# A minibinder against a Deinococcus cupin

The starting design is a 76-residue minibinder, mostly helical with a short strand near its N-terminus, and it has no well-defined position on its target, a cupin domain-containing protein from Deinococcus. All structures and outcomes described here are model predictions, not experimental measurements.

Target sequence: MHQAKIDETPLRYDTYGPGYLSRGPRTDFGVVVLPPGQDFPNHYHEQTEESFFTLEGHVTLWTNGRRIELGPGDYHRCDPMEMHYFVNEGEVPWRAVFIKAPHNPGDGVTVEWKPGQPVPRIGPDLREE

Starting binder: GVKITRQNPYKDQPEALEEFRQQVRALLAAIAAGGTDGVDPNYEEILRQYENLADALEDPADQELVRELIRAMRAR

Predicted starting complex, target first:
């Protein structure tokens, strides 16, 4: 049995970012917090899907150049190899649950990118060169 | 070009890293005792995931611990 509470879970960057309530063995379950104006680096997972369920606030998601808005009660799944970049363009903190399946701690890849830059191509086609 | 960097999942998370070390040591002990059965259909993918993780860890001792696990898994 494993139990955790949000109030007792450290965030990666102290006041923001992901906080893991559970790590494995099969899935990861956590919370993510972005204060107003805060972003999270563009990245993808090679084998892991990552789902987000918004609890509070709003966030702008950019995924492979597509802009999506998420608010309370909204669910979004990033499939493997789908880049995702989050930025809170609102005036209140964005808080969400995230779920990664399967648990795969070595699976994350940061691809430096911000809105307005050319969208890089990743995956099998990128590797052919 | 675009900068691409494999993430260290335990960066600045020493308690999570120590829990992971303990899990790896337990797996190594189980393999040494002959306690692993059957072929996992994702076996090659699991090995690749551990190889990626070893490359992303910062401490050479942690990298070697994971590589020891990879070698043990391949030898069975």
């Amino acid at each position: 049995m494993h139990q955790a509470k949000i109030d007792e879970t450290p965030l990666r960057y102290d006041t923001y970012g992901p906080g893991y309530l559970s790590r494995g063995p099969r899935t990861d379950f956590g919370v993510v917090v972005l204060p107003p104006g805060q972003d999270f680096p563009n990245h993808y997972h090679e084998q892991t899907e990552e789902s987000f369920f918004t609890l509070e606030g709003h966030v702008t998601l950019w995924t492979n150049g597509r802009r999506i808005e998420l608010g309370p009660g909204d669910y979004h799944r990033c499939d493997p190899m789908e880049m995702h970049y989050f930025v809170n363009e609102g005036e209140v903190p964005w808080r969400a649950v995230f779920i990664k399946a399967p648990h795969n701690p070595g699976d994350g890849v940061t691809v430096e990118w911000k809105p307005g830059q050319p969208v890089p191509r990743i995956g099998p086609d990128l590797r052919e060169e | 070009g675009v900068k691409i960097t494999r993430q260290n999942p335990y960066k600045d998370q020493p308690e999570a890293l120590e829990e992971f070390r303990q899990q790896v040591r337990a797996l190594l002990a189980a393999i040494a005792a002959g306690g692993t059965d059957g072929v996992d259909p994702n076996y090659e993918e699991i090995l690749r995931q551990y190889e990626n993780l070893a490359d992303a860890l910062e401490d050479p001792a942690d990298q070697e611990l994971v590589r020891e696990l990879i070698r043990a898994m391949r030898a069975r």

## The second helix

With E45L, in the binder's second helix, the variant ranks higher and becomes the parent sequence. The complex now has a defined arrangement, although L45 makes no consistent contact with the target. Removing the negative charge may matter more than adding the leucine.

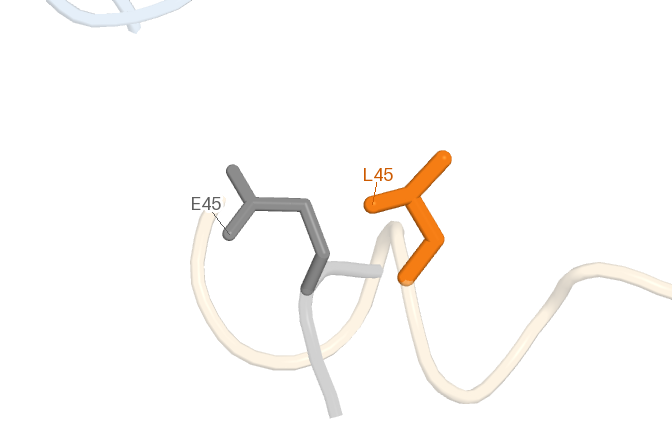
E45L, with the old binder overlaid on the new pose and no target residue near enough to draw; close-ups show old side chains in gray, new ones in orange and target residues in blue. Here and below, any dashes link polar atoms that lie close in one sampled model; the text goes by what most predictions agree on, which may be fewer bonds.

L53M, two turns along, comes out behind in the prediction. The leucine rests against target P105 and G106, whereas with methionine the model cannot place the binder reliably. A more flexible side chain may support this loop less well in this setting, and leucine stays.

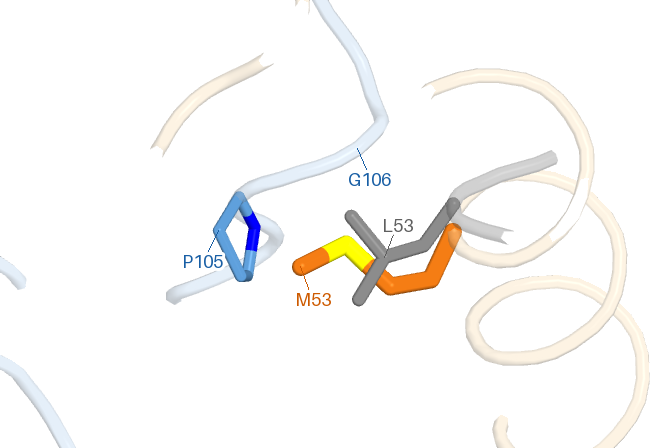
L53M beside target P105 and G106.

L45Q/N52S/L53M/V66T is favored by the calculation and is carried forward. Q45 hydrogen-bonds to target Q47 and touches P102. Residue 52 trades a hydrogen bond to target E46 for one to N104, and lies against G106 and D107. M53, unhelpful alone, now meets target P105, while T66 in the third helix has no lasting contact.

Binder Q49 also gains a hydrogen bond to the backbone of target H103 and binder A56 reaches G106, while binder Q13 loses its bond to target R23. The helix seems better seated, but no single substitution can take the credit.

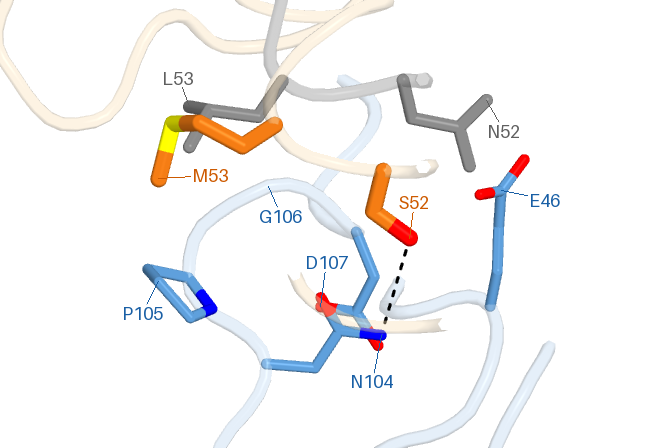
N52S and L53M with target E46 and N104 to D107.

Q49I is superior by the score and joins the parent sequence. The glutamine's hydrogen bond to the backbone of target H103 disappears, but isoleucine still leans on N104. A compact nonpolar surface may be worth more here than a bond that must compete with water.

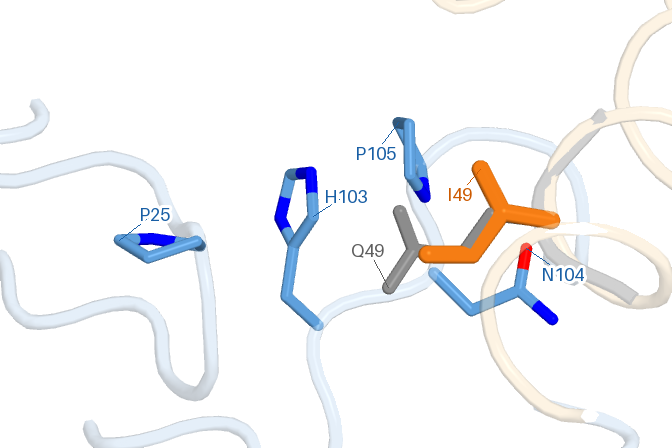
Q49I near target P25, H103, N104 and P105.

## The loops flanking the helix

E58D leaves the ranking essentially unchanged and is not kept. Neither acid, in the loop after the second helix, engages the target consistently, so a shorter side chain of the same charge probably matters little.

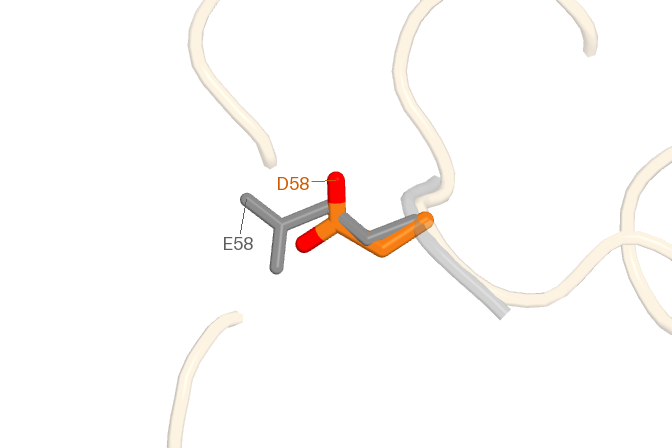
E58D, with no target residue close enough to be drawn.

For N42R, in the loop before that helix, predicted affinity falls. Asparagine grazes target R26, while arginine finds no stable partner. Repulsion between the arginines could contribute in this background, though the contacts do not establish it. The parent keeps N42.

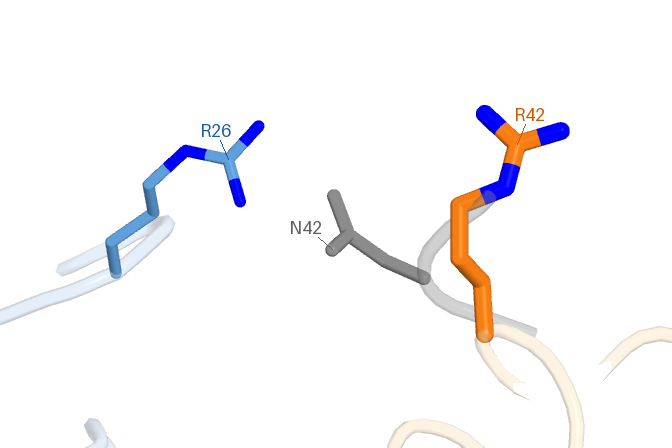
N42R beside target R26.

## The helix face and the N-terminal strand

Q45E ranks far lower. Glutamate loses the hydrogen bond to target Q47 and only brushes P102. Binder P9, R48 and S52 also lose their contacts with target G106, Q47 and N104, respectively, although the bond from binder Q13 to target R23 returns. Glutamate has almost the shape of glutamine but is charged and cannot donate a hydrogen bond, a likely handicap so near target E46.

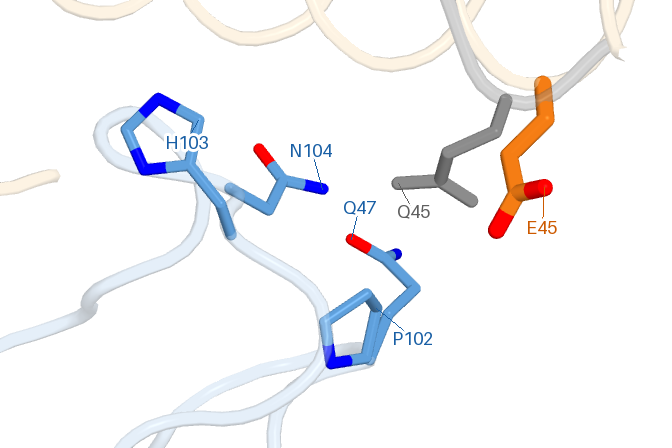
Q45E with target Q47, P102, H103 and N104.

R6F/Q7N/Q45D/S52N is strongly disfavored by the calculation, and no reliable pose remains. In the parent, binder R6 forms a salt bridge with target E46, while Q7 pairs backbone to backbone with target G108, lies along V109 and hydrogen-bonds to T110. Phenylalanine cannot make that salt bridge, and position 45 is acidic again; either could contribute.

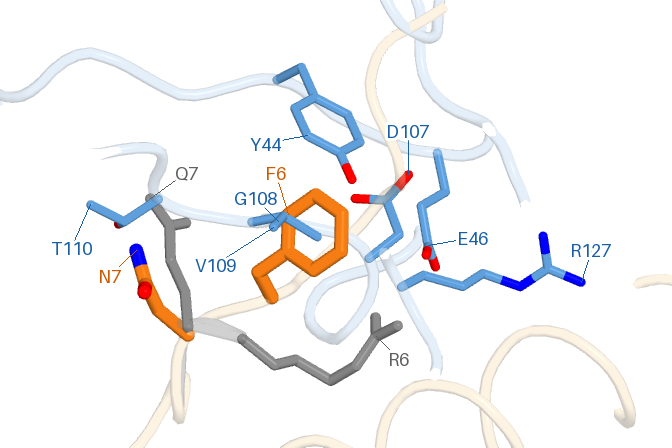
R6F and Q7N, overlaid on the earlier pose, with target E46, G108, V109, T110 and R127.

Predicted affinity drops sharply with T5R/Q7N/I49E/S52Q. Yet the strand looks sound: R5 keeps its backbone pairing with target T110 and adds a salt bridge to E112, and N7 preserves the glutamine's contacts. E49 still touches target N104, and Q52 bonds to E46, Q47 and N104. However, binder Q45 lets go of target Q47 and P102, and binder P9 leaves G106, suggesting that the new bonds come at the expense of the overall fit.

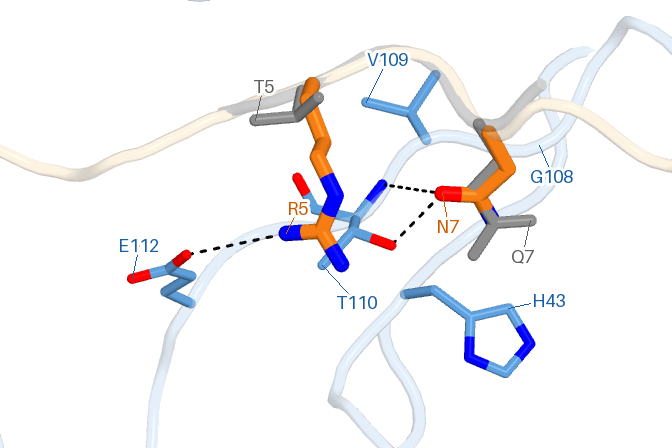
Q7N and T5R along target G108, V109, T110 and E112.

R6H/Q45R/I49R/A56L comes out far behind in the prediction. H6 touches target V109 but forfeits the salt bridge to E46, and R45 only skims P102 and H103, with no bond to Q47. R49 bonds to the backbone of target H103 and L56 still meets G106, but binder S52 loses its bond to target N104. The lost polar contacts plausibly outweigh the gains.

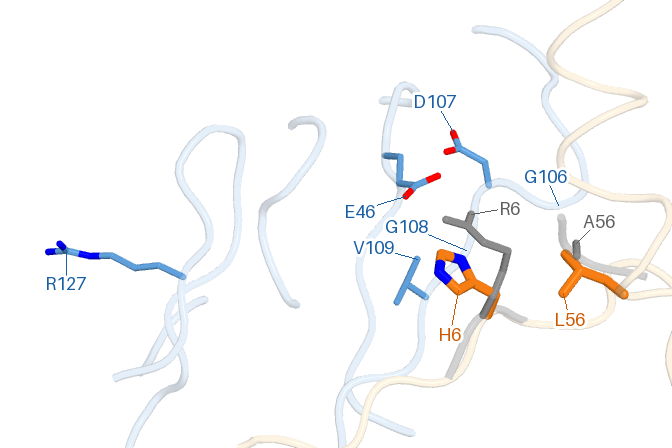
R6H and A56L near target E46, G106, V109 and R127.

K3M/Q7I/P9V/S52R is markedly inferior by the score, with the binder's position left uncertain. In the parent, K3 pairs with the backbone of target E112 and P9 sits against P105 and G106. Isoleucine cannot reproduce the side-chain hydrogen bond of Q7, and arginine may be too large for the space S52 occupies.

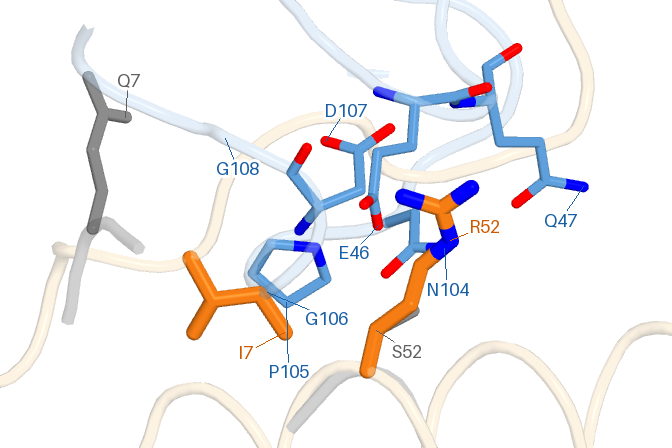
S52R and Q7I, overlaid on the earlier pose, with target E46, Q47 and N104 to G108.

The calculation also weighs heavily against Q7Y/R48H/S52V/A56M, which settles into no clear arrangement. Valine lacks the hydroxyl that S52 offers target N104, histidine may not reach target Q47 as R48 does, and positions 7 and 56 both grow bulkier. These effects cannot be separated.

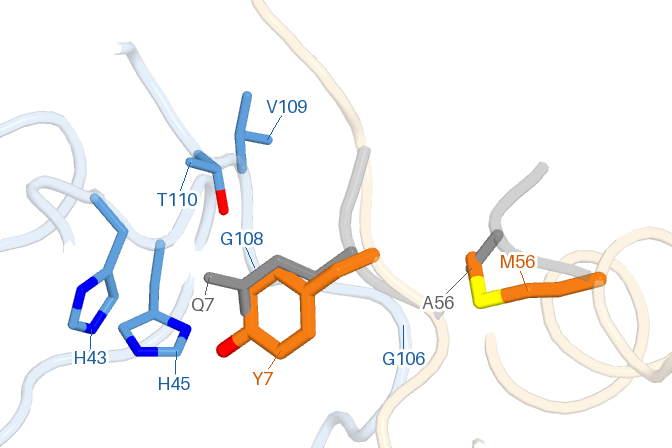
Q7Y and A56M near target H43, G106 and G108 to T110.

Q7S/N42Q/I49Y/S52G ranks much lower, again without a dependable pose. Serine may be too short to cover target V109 as Q7 does, and tyrosine may crowd target N104. Glycine at 52 removes a hydrogen-bonding group and generally destabilizes a helix.

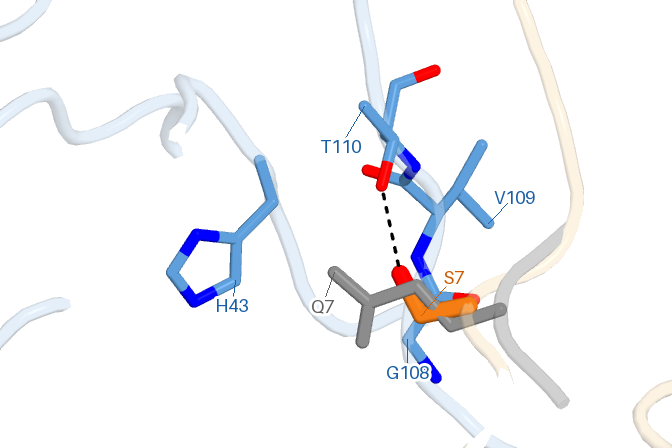
Q7S with target H43, G108, V109 and T110.

With R6Y/I49Q/S52H/A56H, predicted affinity falls steeply and the model cannot locate the binder with confidence. The charge facing target E46 is gone, position 49 reverts to the less favored glutamine, and two rings replace small side chains beside target G106, where room is probably scarce.

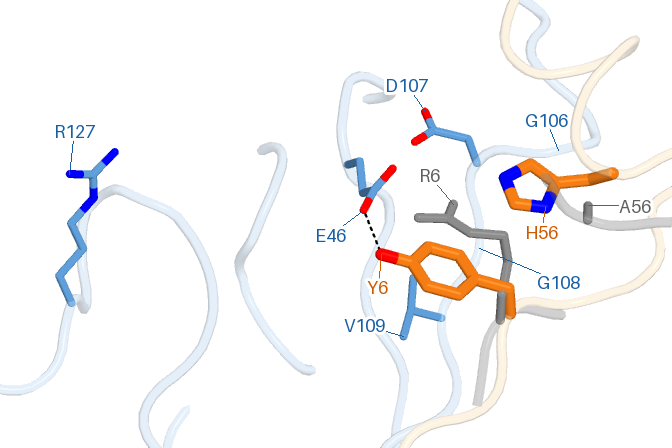
R6Y and A56H near target E46, G106, D107 and R127.

## The rim and center of the interface

N42R/Y43R/A54D/D55L comes out ahead in the prediction and becomes the parent sequence. This time R42 hydrogen-bonds to the backbone of target P25 and lies against R26 despite their like charges, while binder P9 loses contact with target G106. Positions 43, 54 and 55 have no persistent target contact before or after. Since N42R alone ranked lower, these companions presumably act indirectly, perhaps by adjusting the helix, but the contacts do not show how.

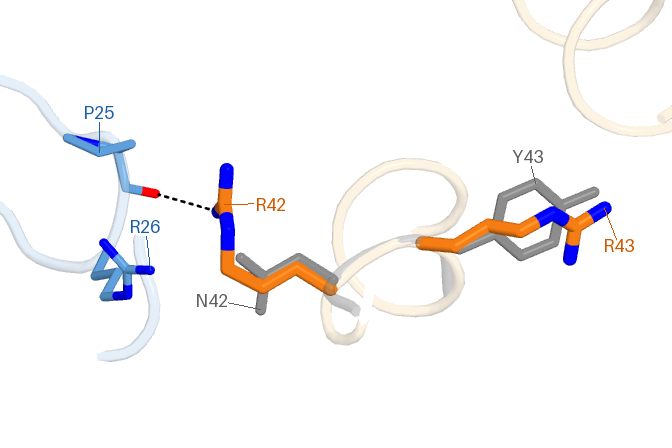
N42R and Y43R near target P25 and R26.

Q7V/R42M/Q45E/I49Y is far inferior by the score and yields no trustworthy pose. It removes the side chains that bond to target T110, P25 and Q47. Q45E was very costly alone in an earlier parent and might account for much of the loss.

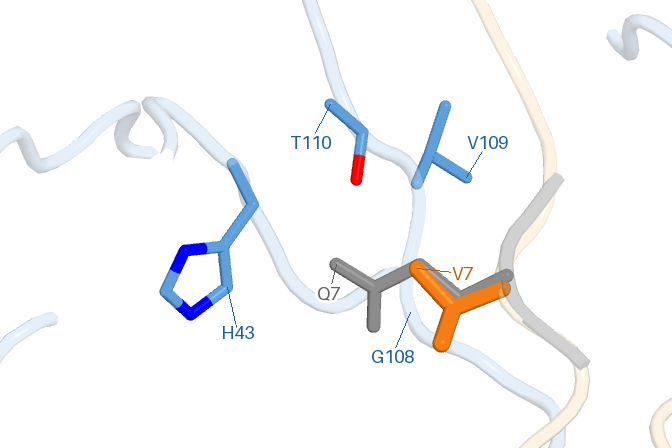
Q7V with target H43, G108, V109 and T110.

S52Q by itself ranks far lower. Serine bonds to target N104, while glutamine reaches E46 and Q47 as well. However, binder Q45 loses its bond to target Q47, and binder R42 detaches from target P25 and R26. The longer side chain seems to compete for Q47 and unseat the start of the helix, so extra hydrogen bonds at one residue need not mean a better interface.

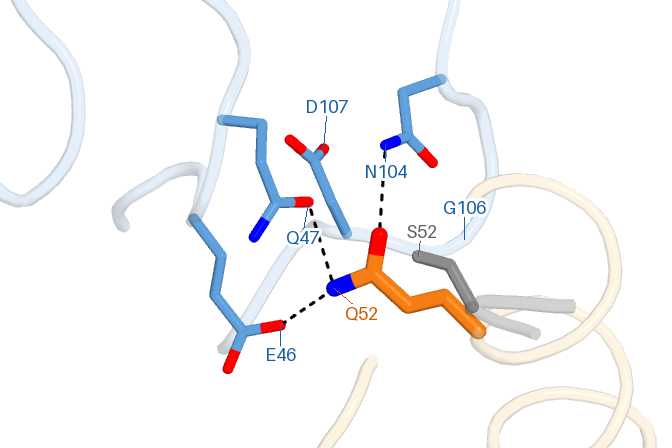
S52Q with target E46, Q47, N104, G106 and D107.

Q7A/Q45G/M53A/A56I is heavily disfavored by the calculation, and the binder's placement becomes indeterminate. It strips the side chains that meet target T110, Q47 and P105 and puts a branched residue against G106. Lost contacts and crowding are both plausible causes.

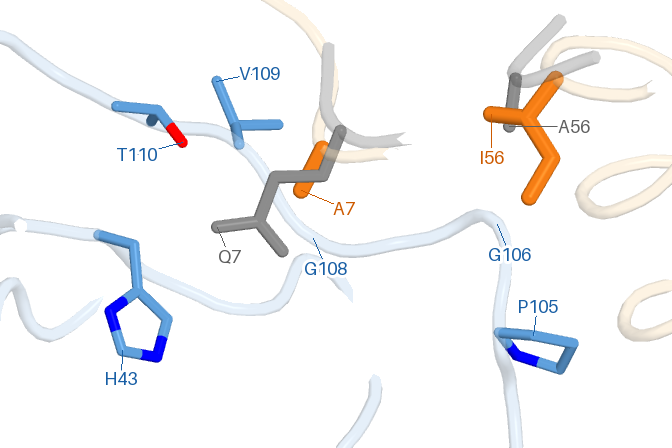
Q7A and A56I near target P105, G106 and G108 to T110.

## What this target wants

The best design is the parent sequence established by N42R/Y43R/A54D/D55L. It ranks far above the start and has a confidently predicted interface.

Final binder: GVKITRQNPYKDQPEALEEFRQQVRALLAAIAAGGTDGVDPRREQILRIYESMDLALEDPADQELTRELIRAMRAR

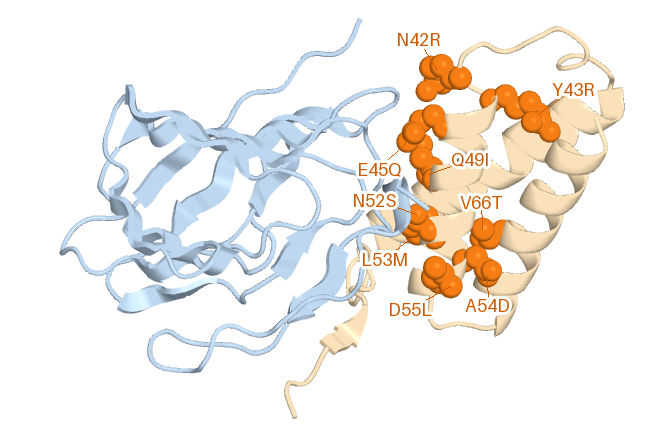
The final complex, with the target pale blue, the binder pale orange and side chains that differ from the start as orange spheres.

The predictions favor a binder that combines strand pairing with a closely fitted helix. Binder K3, T5 and Q7 pair with the backbone of target E112, T110 and G108, while nonpolar V2, I4 and P9 cover target P120, V111 and P105. Positively charged R6 meets target E46, and the amide of Q7 bonds to T110. Neither was changed alone, so those preferences are tentative.

Along the helix, the calculation prefers neutral glutamine at 45 for target Q47, nonpolar isoleucine at 49 against target H103 and N104, and small, polar serine at 52 for N104. R48 lies against target Q47, M53 against P105 and little A56 against G106. Both M53 and the rim residue R42 were accepted only alongside other substitutions.

The clearest things to avoid, by these predictions, are a negative charge at 45 and a longer side chain such as glutamine at 52. Bulk at 56 and loss of the arginine at 6 also look unfavorable, though that evidence comes only from combined substitutions.